The binder covers a patch of strands, loops and helix where aromatic side chains lie among polar and acidic ones. This surface belongs to a YchJ-like middle NTF2-like domain-containing protein from Gammaproteobacteria. However plausible they look, all structures and binding effects here are computed, not measured.

Target sequence: MSQTCPCGTGLDYNDCCGRFLDQGAYPQRADLLMRSRFTAYVRRNRTYLIKTWHPDTCPALTENDLNGTEWLTLEVITHHSGLKKATVEFKAWYQTPQGAQCHHERSLFKKVKNRWVYLNPIAE

Starting minibinder, 80 residues: NRNRRLTPAEVQRVIAELLRLIEALRRGEISRREGERRLAEILEGLSPEAFLRRFEDGFERLIAEIRIEYALRLIERARQ

The predicted pose of the binder on its target:
């Protein structure tokens, strides 16, 4: 059974975020990391979210934090990468009893020991 | 009642207010003292943990938690 990746690339999951969640690869760009983290939210993969979170900012993430959200789609709007810092701007839609809601964020990512990790939101 | 669950509208308002506070702190537009005052106002005088118990489990609670922790970090770094 073919599964389109939730992250919005249009690729099959196993050829897209499944590489990172299931097959041991690690995203080499912050925008790929962001897409993989969205897919981890969709699949409720707590371990992957913690692994890809900067230790200084990682919350006390529980399984209940990941339950109850019906994700709809992700749109990556723009991203910019430097050598050690990157930003990704995205919209993630999820369903609520009041209708679809949008989480819009510009996120900061940093390289820690040669791996991109999520740090924190930034305001514009 | 400070122990009641927030309504969906209140949840969205809190999440938006936290982002605006973060923005003001990052831009240096408000002092540490003003940041502390505005955060306390958003949390209705409760500790972060007590305030977060007024959210249902799920993504909106997690976002609020992330934004509160980031605001606290920014407040610690803000100049008086």
């Amino acid at each position: 059974m073919s599964q389109t990746c939730p992250c919005g690339t249009g690729l099959d999951y196993n050829d897209c975020c499944g590489r990172f969640l299931d097959q041991g690869a690690y995203p080499q760009r912050a925008d790929l990391l962001m897409r993989s983290r969205f897919t981890a939210y969709v699949r409720r993969n707590r371990t992957y979210l913690i692994k890809t979170w900067h230790p200084d900012t990682c919350p006390a993430l529980t399984e209940n934090d990941l339950n109850g959200t019906e994700w709809l789609t992700l749109e990556v709007i723009t991203h910019h990468s430097g050598l050690k810092k990157a930003t990704v701007e995205f919209k993630a839609w999820y369903q609520t009893p009041q209708g679809a809601q949008c989480h819009h964020e510009r996120s900061l990512f940093k390289k820690v020991k040669n791996r991109w990790v999520y740090l924190n939101p930034i305001a514009e | 009642n400070r122990n009641r669950r927030l309504t969906p509208a209140e949840v969205q308002r809190v999440i938006a207010e936290l982002l605006r506070l973060i923005e003001a702190l990052r831009r240096g537009e408000i002092s540490r003292r003003e940041g502390e005052r505005r955060l306390a106002e958003i949390l209705e005088g409760l500790s972060p943990e007590a305030f977060l118990r007024r959210f249902e489990d799920g993504f909106e609670r997690l976002i609020a938690e992330i934004r509160i922790e980031y605001a606290l970090r920014l407040i610690e770094r803000a100049r008086q």

Each variant is compared with the parent sequence, meaning the best design so far.

## Variant 1

Problem: Does glutamine in place of binder Asp57 do anything to binding?

Solution: Yes, it weakens predicted binding. The aspartate lies in a loop against target Asn64, and with glutamine the binder cannot be placed reliably. The longer side chain may suit this loop poorly.

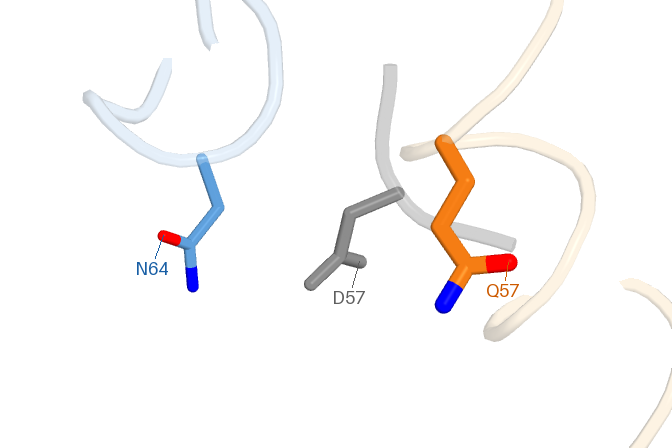
Glutamine (orange) in place of binder Asp57 (gray), overlaid on the parent's pose, with target Asn64 in blue. The close-ups each come from a single predicted structure, whose polar contacts are dashed; the text counts only contacts that most of the models share.

## Variant 2

Problem: Does asparagine in place of binder Arg61 disrupt association with the target?

Solution: Yes, modelled association is disrupted. Arg61, in helix 4, forms a salt bridge with target Asp65. The variant's placement is uncertain, but a neutral asparagine cannot supply that charge pairing.

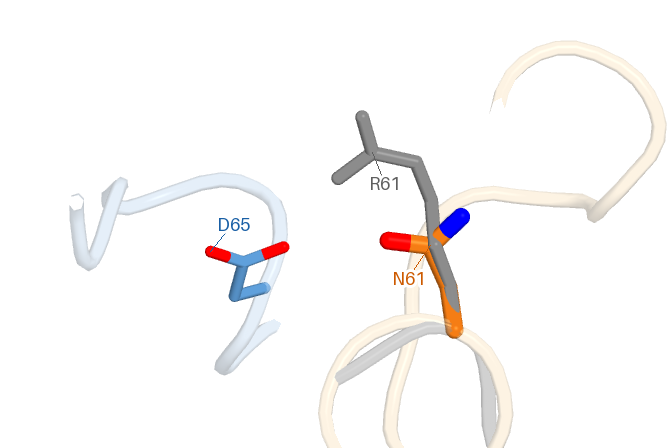
Asparagine in place of binder Arg61, overlaid on the parent's pose beside target Asp65.

## Variant 3

Problem: Compared with the parent sequence, does lysine in place of binder Arg73 improve binding?

Solution: No, predicted binding declines. This helix 4 arginine only grazes target Thr57, and lysine keeps its charge. With no dependable model of the new complex, the contacts leave the decline unexplained.

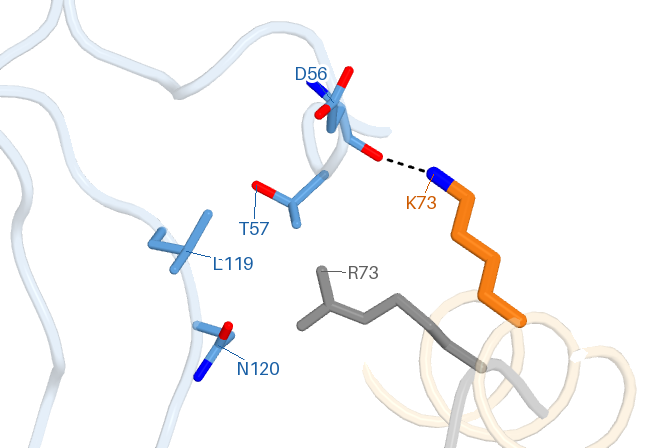
Lysine in place of binder Arg73, with target Asp56, Thr57, Leu119 and Asn120.

## Variant 4

Problem: Is glutamate in place of binder Tyr70 affinity-enhancing, affinity-reducing or neutral?

Solution: Affinity-reducing, by prediction. The tyrosine on helix 4 rests against target Asn120 and Pro121. Glutamate's contacts are unresolved, but a flexible, charged side chain probably substitutes poorly for a broad ring.

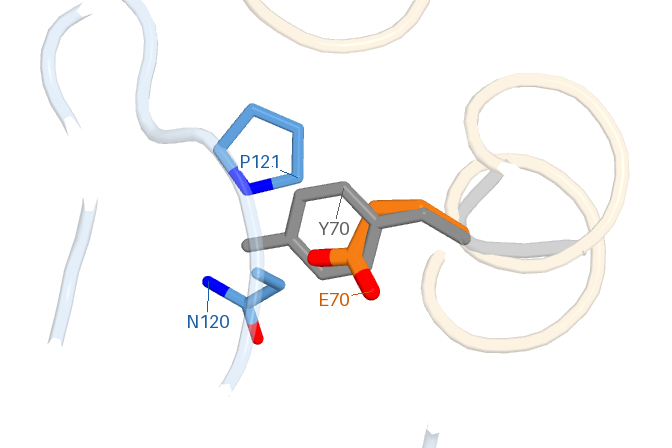
Glutamate in place of binder Tyr70, overlaid on the parent's pose beside target Asn120 and Pro121.

## Variant 5

Problem: Does leucine in place of binder Phe59 affect binding at all?

Solution: Yes, computed binding weakens. From helix 4, Phe59 nestles among target Tyr41, Thr69, Trp71, Tyr94 and His103, and its backbone hydrogen-bonds to Thr69. The variant has no clear docking position, and branched leucine may fit this aromatic cluster less well than a flat ring.

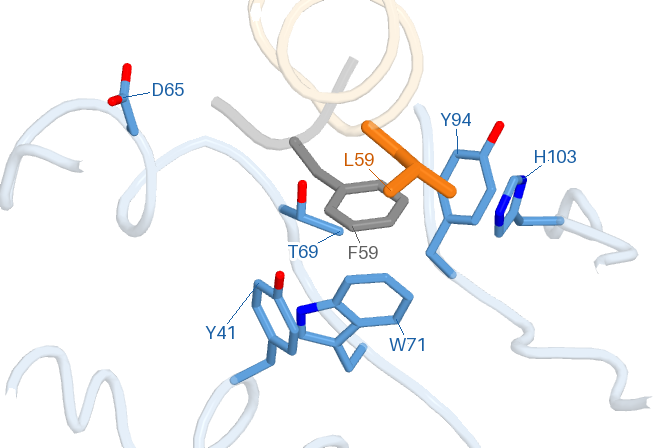
Leucine in place of binder Phe59, with target Tyr41, Thr69, Trp71, Tyr94 and His103.

## Variant 6

Problem: Does arginine in place of binder Glu60 disrupt association?

Solution: Yes, disruption is predicted. Glu60, in helix 4, leans on target Tyr94 and hydrogen-bonds to it. The new arrangement is uncertain, but arginine is a hydrogen-bond donor and probably cannot stand in for an acceptor.

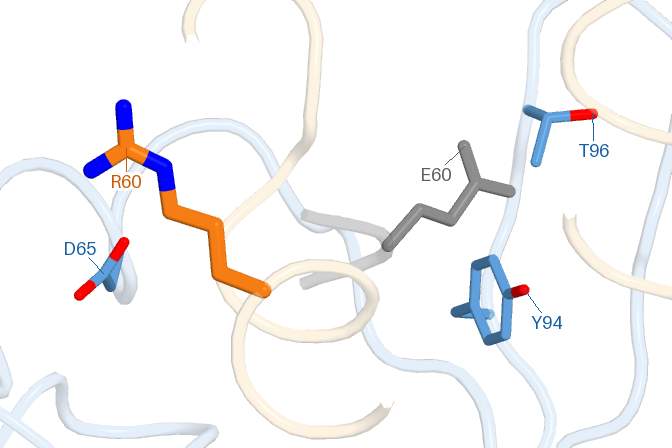
Arginine in place of binder Glu60, overlaid on the parent's pose beside target Asp65, Tyr94 and Thr96.

## Variant 7

Problem: Does alanine in place of binder Asp57 improve on the parent sequence?

Solution: No, expected binding declines. Whether the loop still meets target Asn64 is unclear. Since glutamine also fares worse, the position may favor a side chain that is both short and polar.

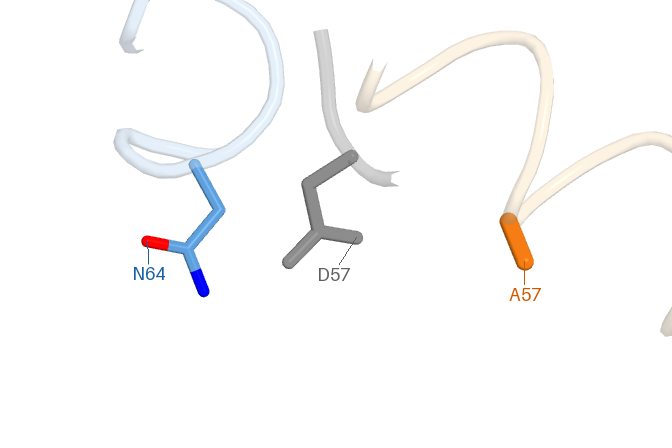
Alanine in place of binder Asp57, overlaid on the parent's pose beside target Asn64.

## Variant 8

Problem: Does proline in place of binder Arg67 count as affinity-enhancing, affinity-reducing or neutral?

Solution: Affinity-reducing, as modelled. Arg67 only brushes target His103 and His104, and the variant yields no trustworthy arrangement. Proline lacks the backbone amide hydrogen that helices rely on, so it may distort helix 4.

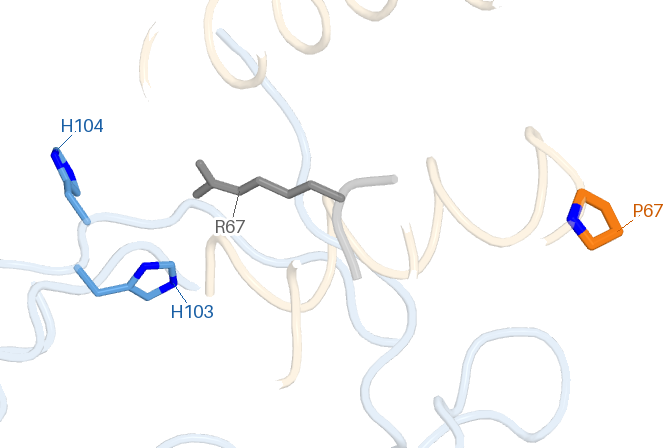
Proline in place of binder Arg67, overlaid on the parent's pose beside target His103 and His104.

## Variant 9

Problem: Does arginine in place of binder Glu65 do anything to binding?

Solution: Yes, it greatly strengthens predicted binding. The glutamate on helix 4 holds a negative charge close to target Asp65, whereas arginine forms a salt bridge with that residue. Turning repulsion into attraction likely explains the gain. This variant becomes the parent sequence.

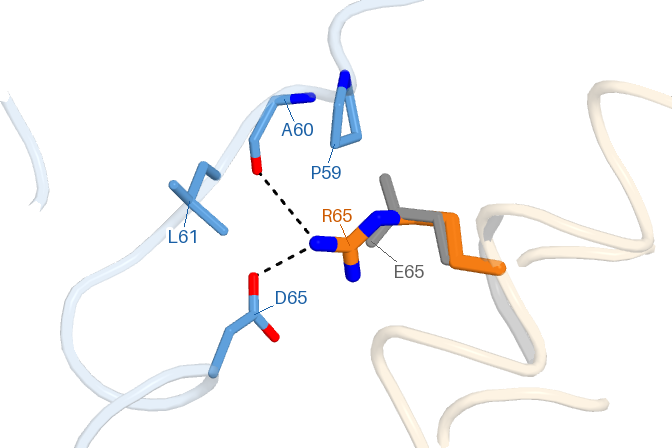
Arginine in place of binder Glu65, with target Pro59, Ala60, Leu61 and Asp65.

## Variant 10

Problem: Does tyrosine in place of binder Gly58 disrupt association?

Solution: Yes, modelled association is severely disrupted. At the start of helix 4, Gly58 makes a backbone-to-backbone hydrogen bond with target Asn64. The variant cannot be positioned with confidence, perhaps because so close an approach leaves no room for a ring.

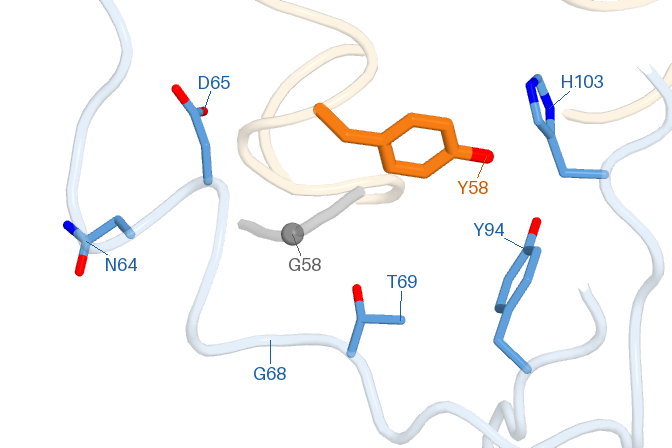
Tyrosine in place of binder Gly58, overlaid on the parent's pose beside target Asn64, Asp65, Gly68 and Thr69.

## Variant 11

Problem: Relative to the parent sequence, does serine in place of binder Asp57 improve binding?

Solution: No, predicted binding is on a par, and the aspartate stays. Contact with target Asn64 gives way to a light touch on target Thr69. Elsewhere, gains at target Gln101, Pro121 and Ala123 may offset losses that include binder Gly58's hydrogen bond and binder Arg61's salt bridge. Serine fits a preference for short polar residues, though its parent differs from that of the glutamine and alanine variants.

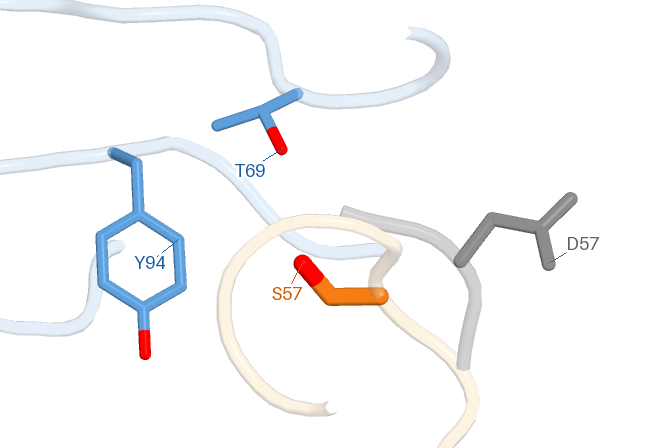
Serine in place of binder Asp57, with the parent overlaid on the new pose beside target Thr69 and Tyr94.

## Variant 12

Problem: Is asparagine in place of binder Arg67 affinity-enhancing, affinity-reducing or neutral?

Solution: Strongly affinity-reducing, by prediction. In this parent, Arg67 lightly contacts target His103, His104, Glu105 and Pro121, while asparagine reaches only Pro121. As proline also fares worse here, a long, positive side chain near Glu105 may matter more than these faint contacts suggest.

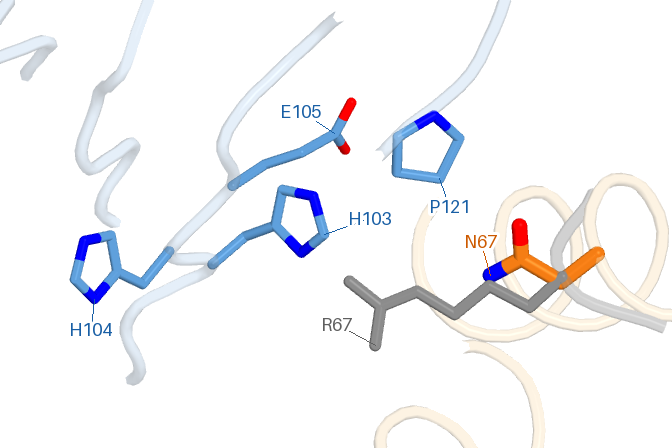
Asparagine in place of binder Arg67, with target His103, His104, Glu105 and Pro121.

## Variant 13

Problem: Does alanine in place of binder Phe59 affect binding at all?

Solution: Yes, computed binding strengthens. Alanine keeps contact with target Thr69 and Trp71 and adds Tyr94, giving up Tyr41, His103 and the backbone hydrogen bond to Thr69.

The binder also shifts. On its helix 1, Leu19 meets target Pro121 and Ile122, and binder Glu23 hydrogen-bonds to the backbone of target Ala123, while binder Pro8, Arg26 and Asp57 each lose a contact. The gain may come from this resettling. The variant, which retains Arg65, becomes the parent sequence.

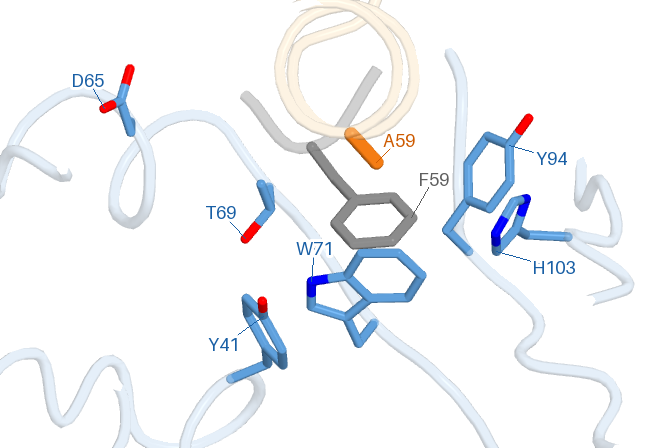
Alanine in place of binder Phe59, with target Tyr41, Thr69, Trp71, Tyr94 and His103.

## Variant 14

Problem: Does glutamate in place of binder Arg26 disrupt association?

Solution: Yes, association is expected to suffer. From helix 1, arginine skims target Leu108, Asn120 and Ile122, while glutamate skims only Asn120. Binder Glu23 also loses its hydrogen bond to target Ala123, possibly because the new negative charge one turn away repels it.

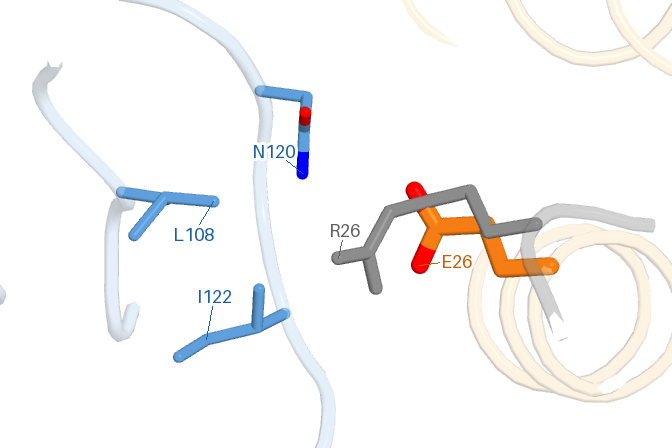
Glutamate in place of binder Arg26, with target Leu108, Asn120 and Ile122.

## Variant 15

Problem: Does tryptophan in place of binder Glu69 improve on the parent sequence?

Solution: No, modelled binding is about level, and the mutation is not kept. Glu69, in helix 4, touches target Pro59 and hydrogen-bonds to the backbone of target Ala60. Tryptophan instead lies along target Thr57, Cys58 and Pro59. Binder Arg65 gains packing, but binder Ile66 and Arg73 lose contacts with this target loop, so the changes may cancel.

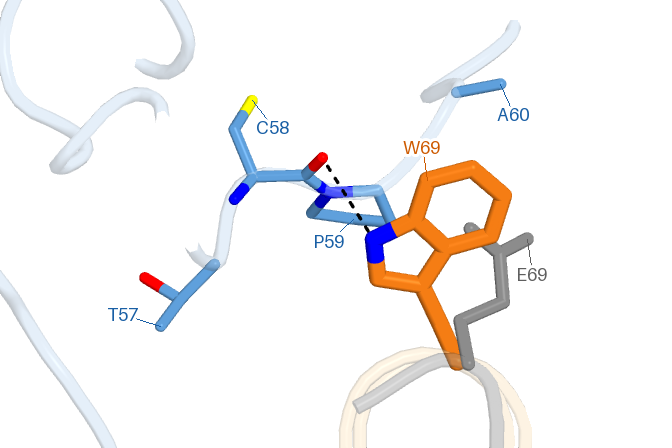
Tryptophan in place of binder Glu69, with target Thr57, Cys58, Pro59 and Ala60.

## Variant 16

Problem: Is isoleucine in place of binder Ala59 affinity-enhancing, affinity-reducing or neutral?

Solution: Strongly affinity-reducing, as computed. Isoleucine still contacts target Thr69, Trp71 and Tyr94 and adds a backbone hydrogen bond to Thr69, but binder Asp57 loses contact with target Tyr94 and Thr96. Like leucine, it may be awkwardly shaped for this site, although the contacts only partly explain so large a drop.

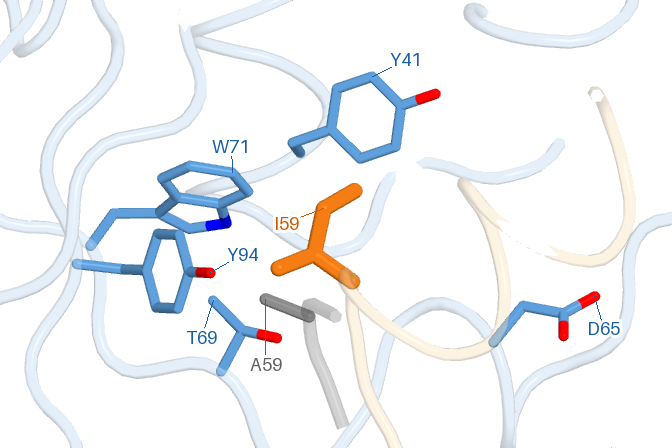
Isoleucine in place of binder Ala59, with target Tyr41, Thr69, Trp71 and Tyr94.

## What the target wants

The best design has arginine in place of Glu65 and alanine in place of Phe59, and is predicted to bind far better than the start.

Final sequence: NRNRRLTPAEVQRVIAELLRLIEALRRGEISRREGERRLAEILEGLSPEAFLRRFEDGAERLIARIRIEYALRLIERARQ

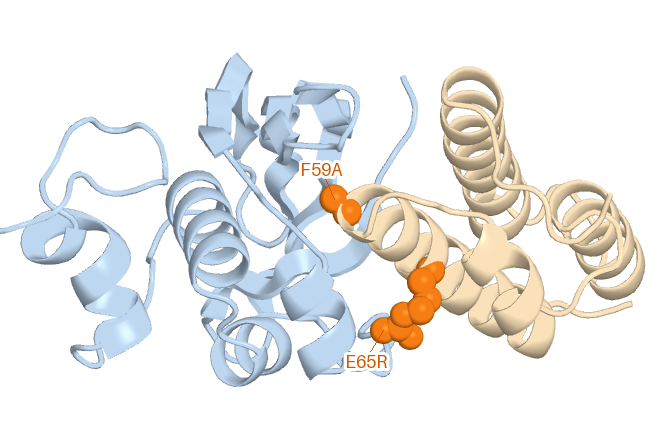
The final complex, with the target pale blue, the binder pale orange and the mutated side chains as orange spheres.

The predictions favor an interface carried by binder helix 4, with positive side chains facing the target's acids. In the final model, binder Arg65, Arg67 and Arg77 pair with target Asp65, Glu105 and Asp56, respectively. Binder Leu62, Ile63 and Ile66 supply hydrophobic contact, while Leu19 and Glu23 on helix 1 hold the target's C-terminal stretch, though these five and Arg77 are never varied.

On the binder, the predictions also favor a short polar residue at 57, glycine at 58, alanine at 59, a hydrogen-bonding glutamate at 60, tyrosine's ring at 70, and arginine at 26, 61 and 73. Position 69 accepts glutamate or tryptophan. They disfavor negative charge at 26, 65 or 70, bulk at 58, leucine or isoleucine at 59, and proline or asparagine at 67.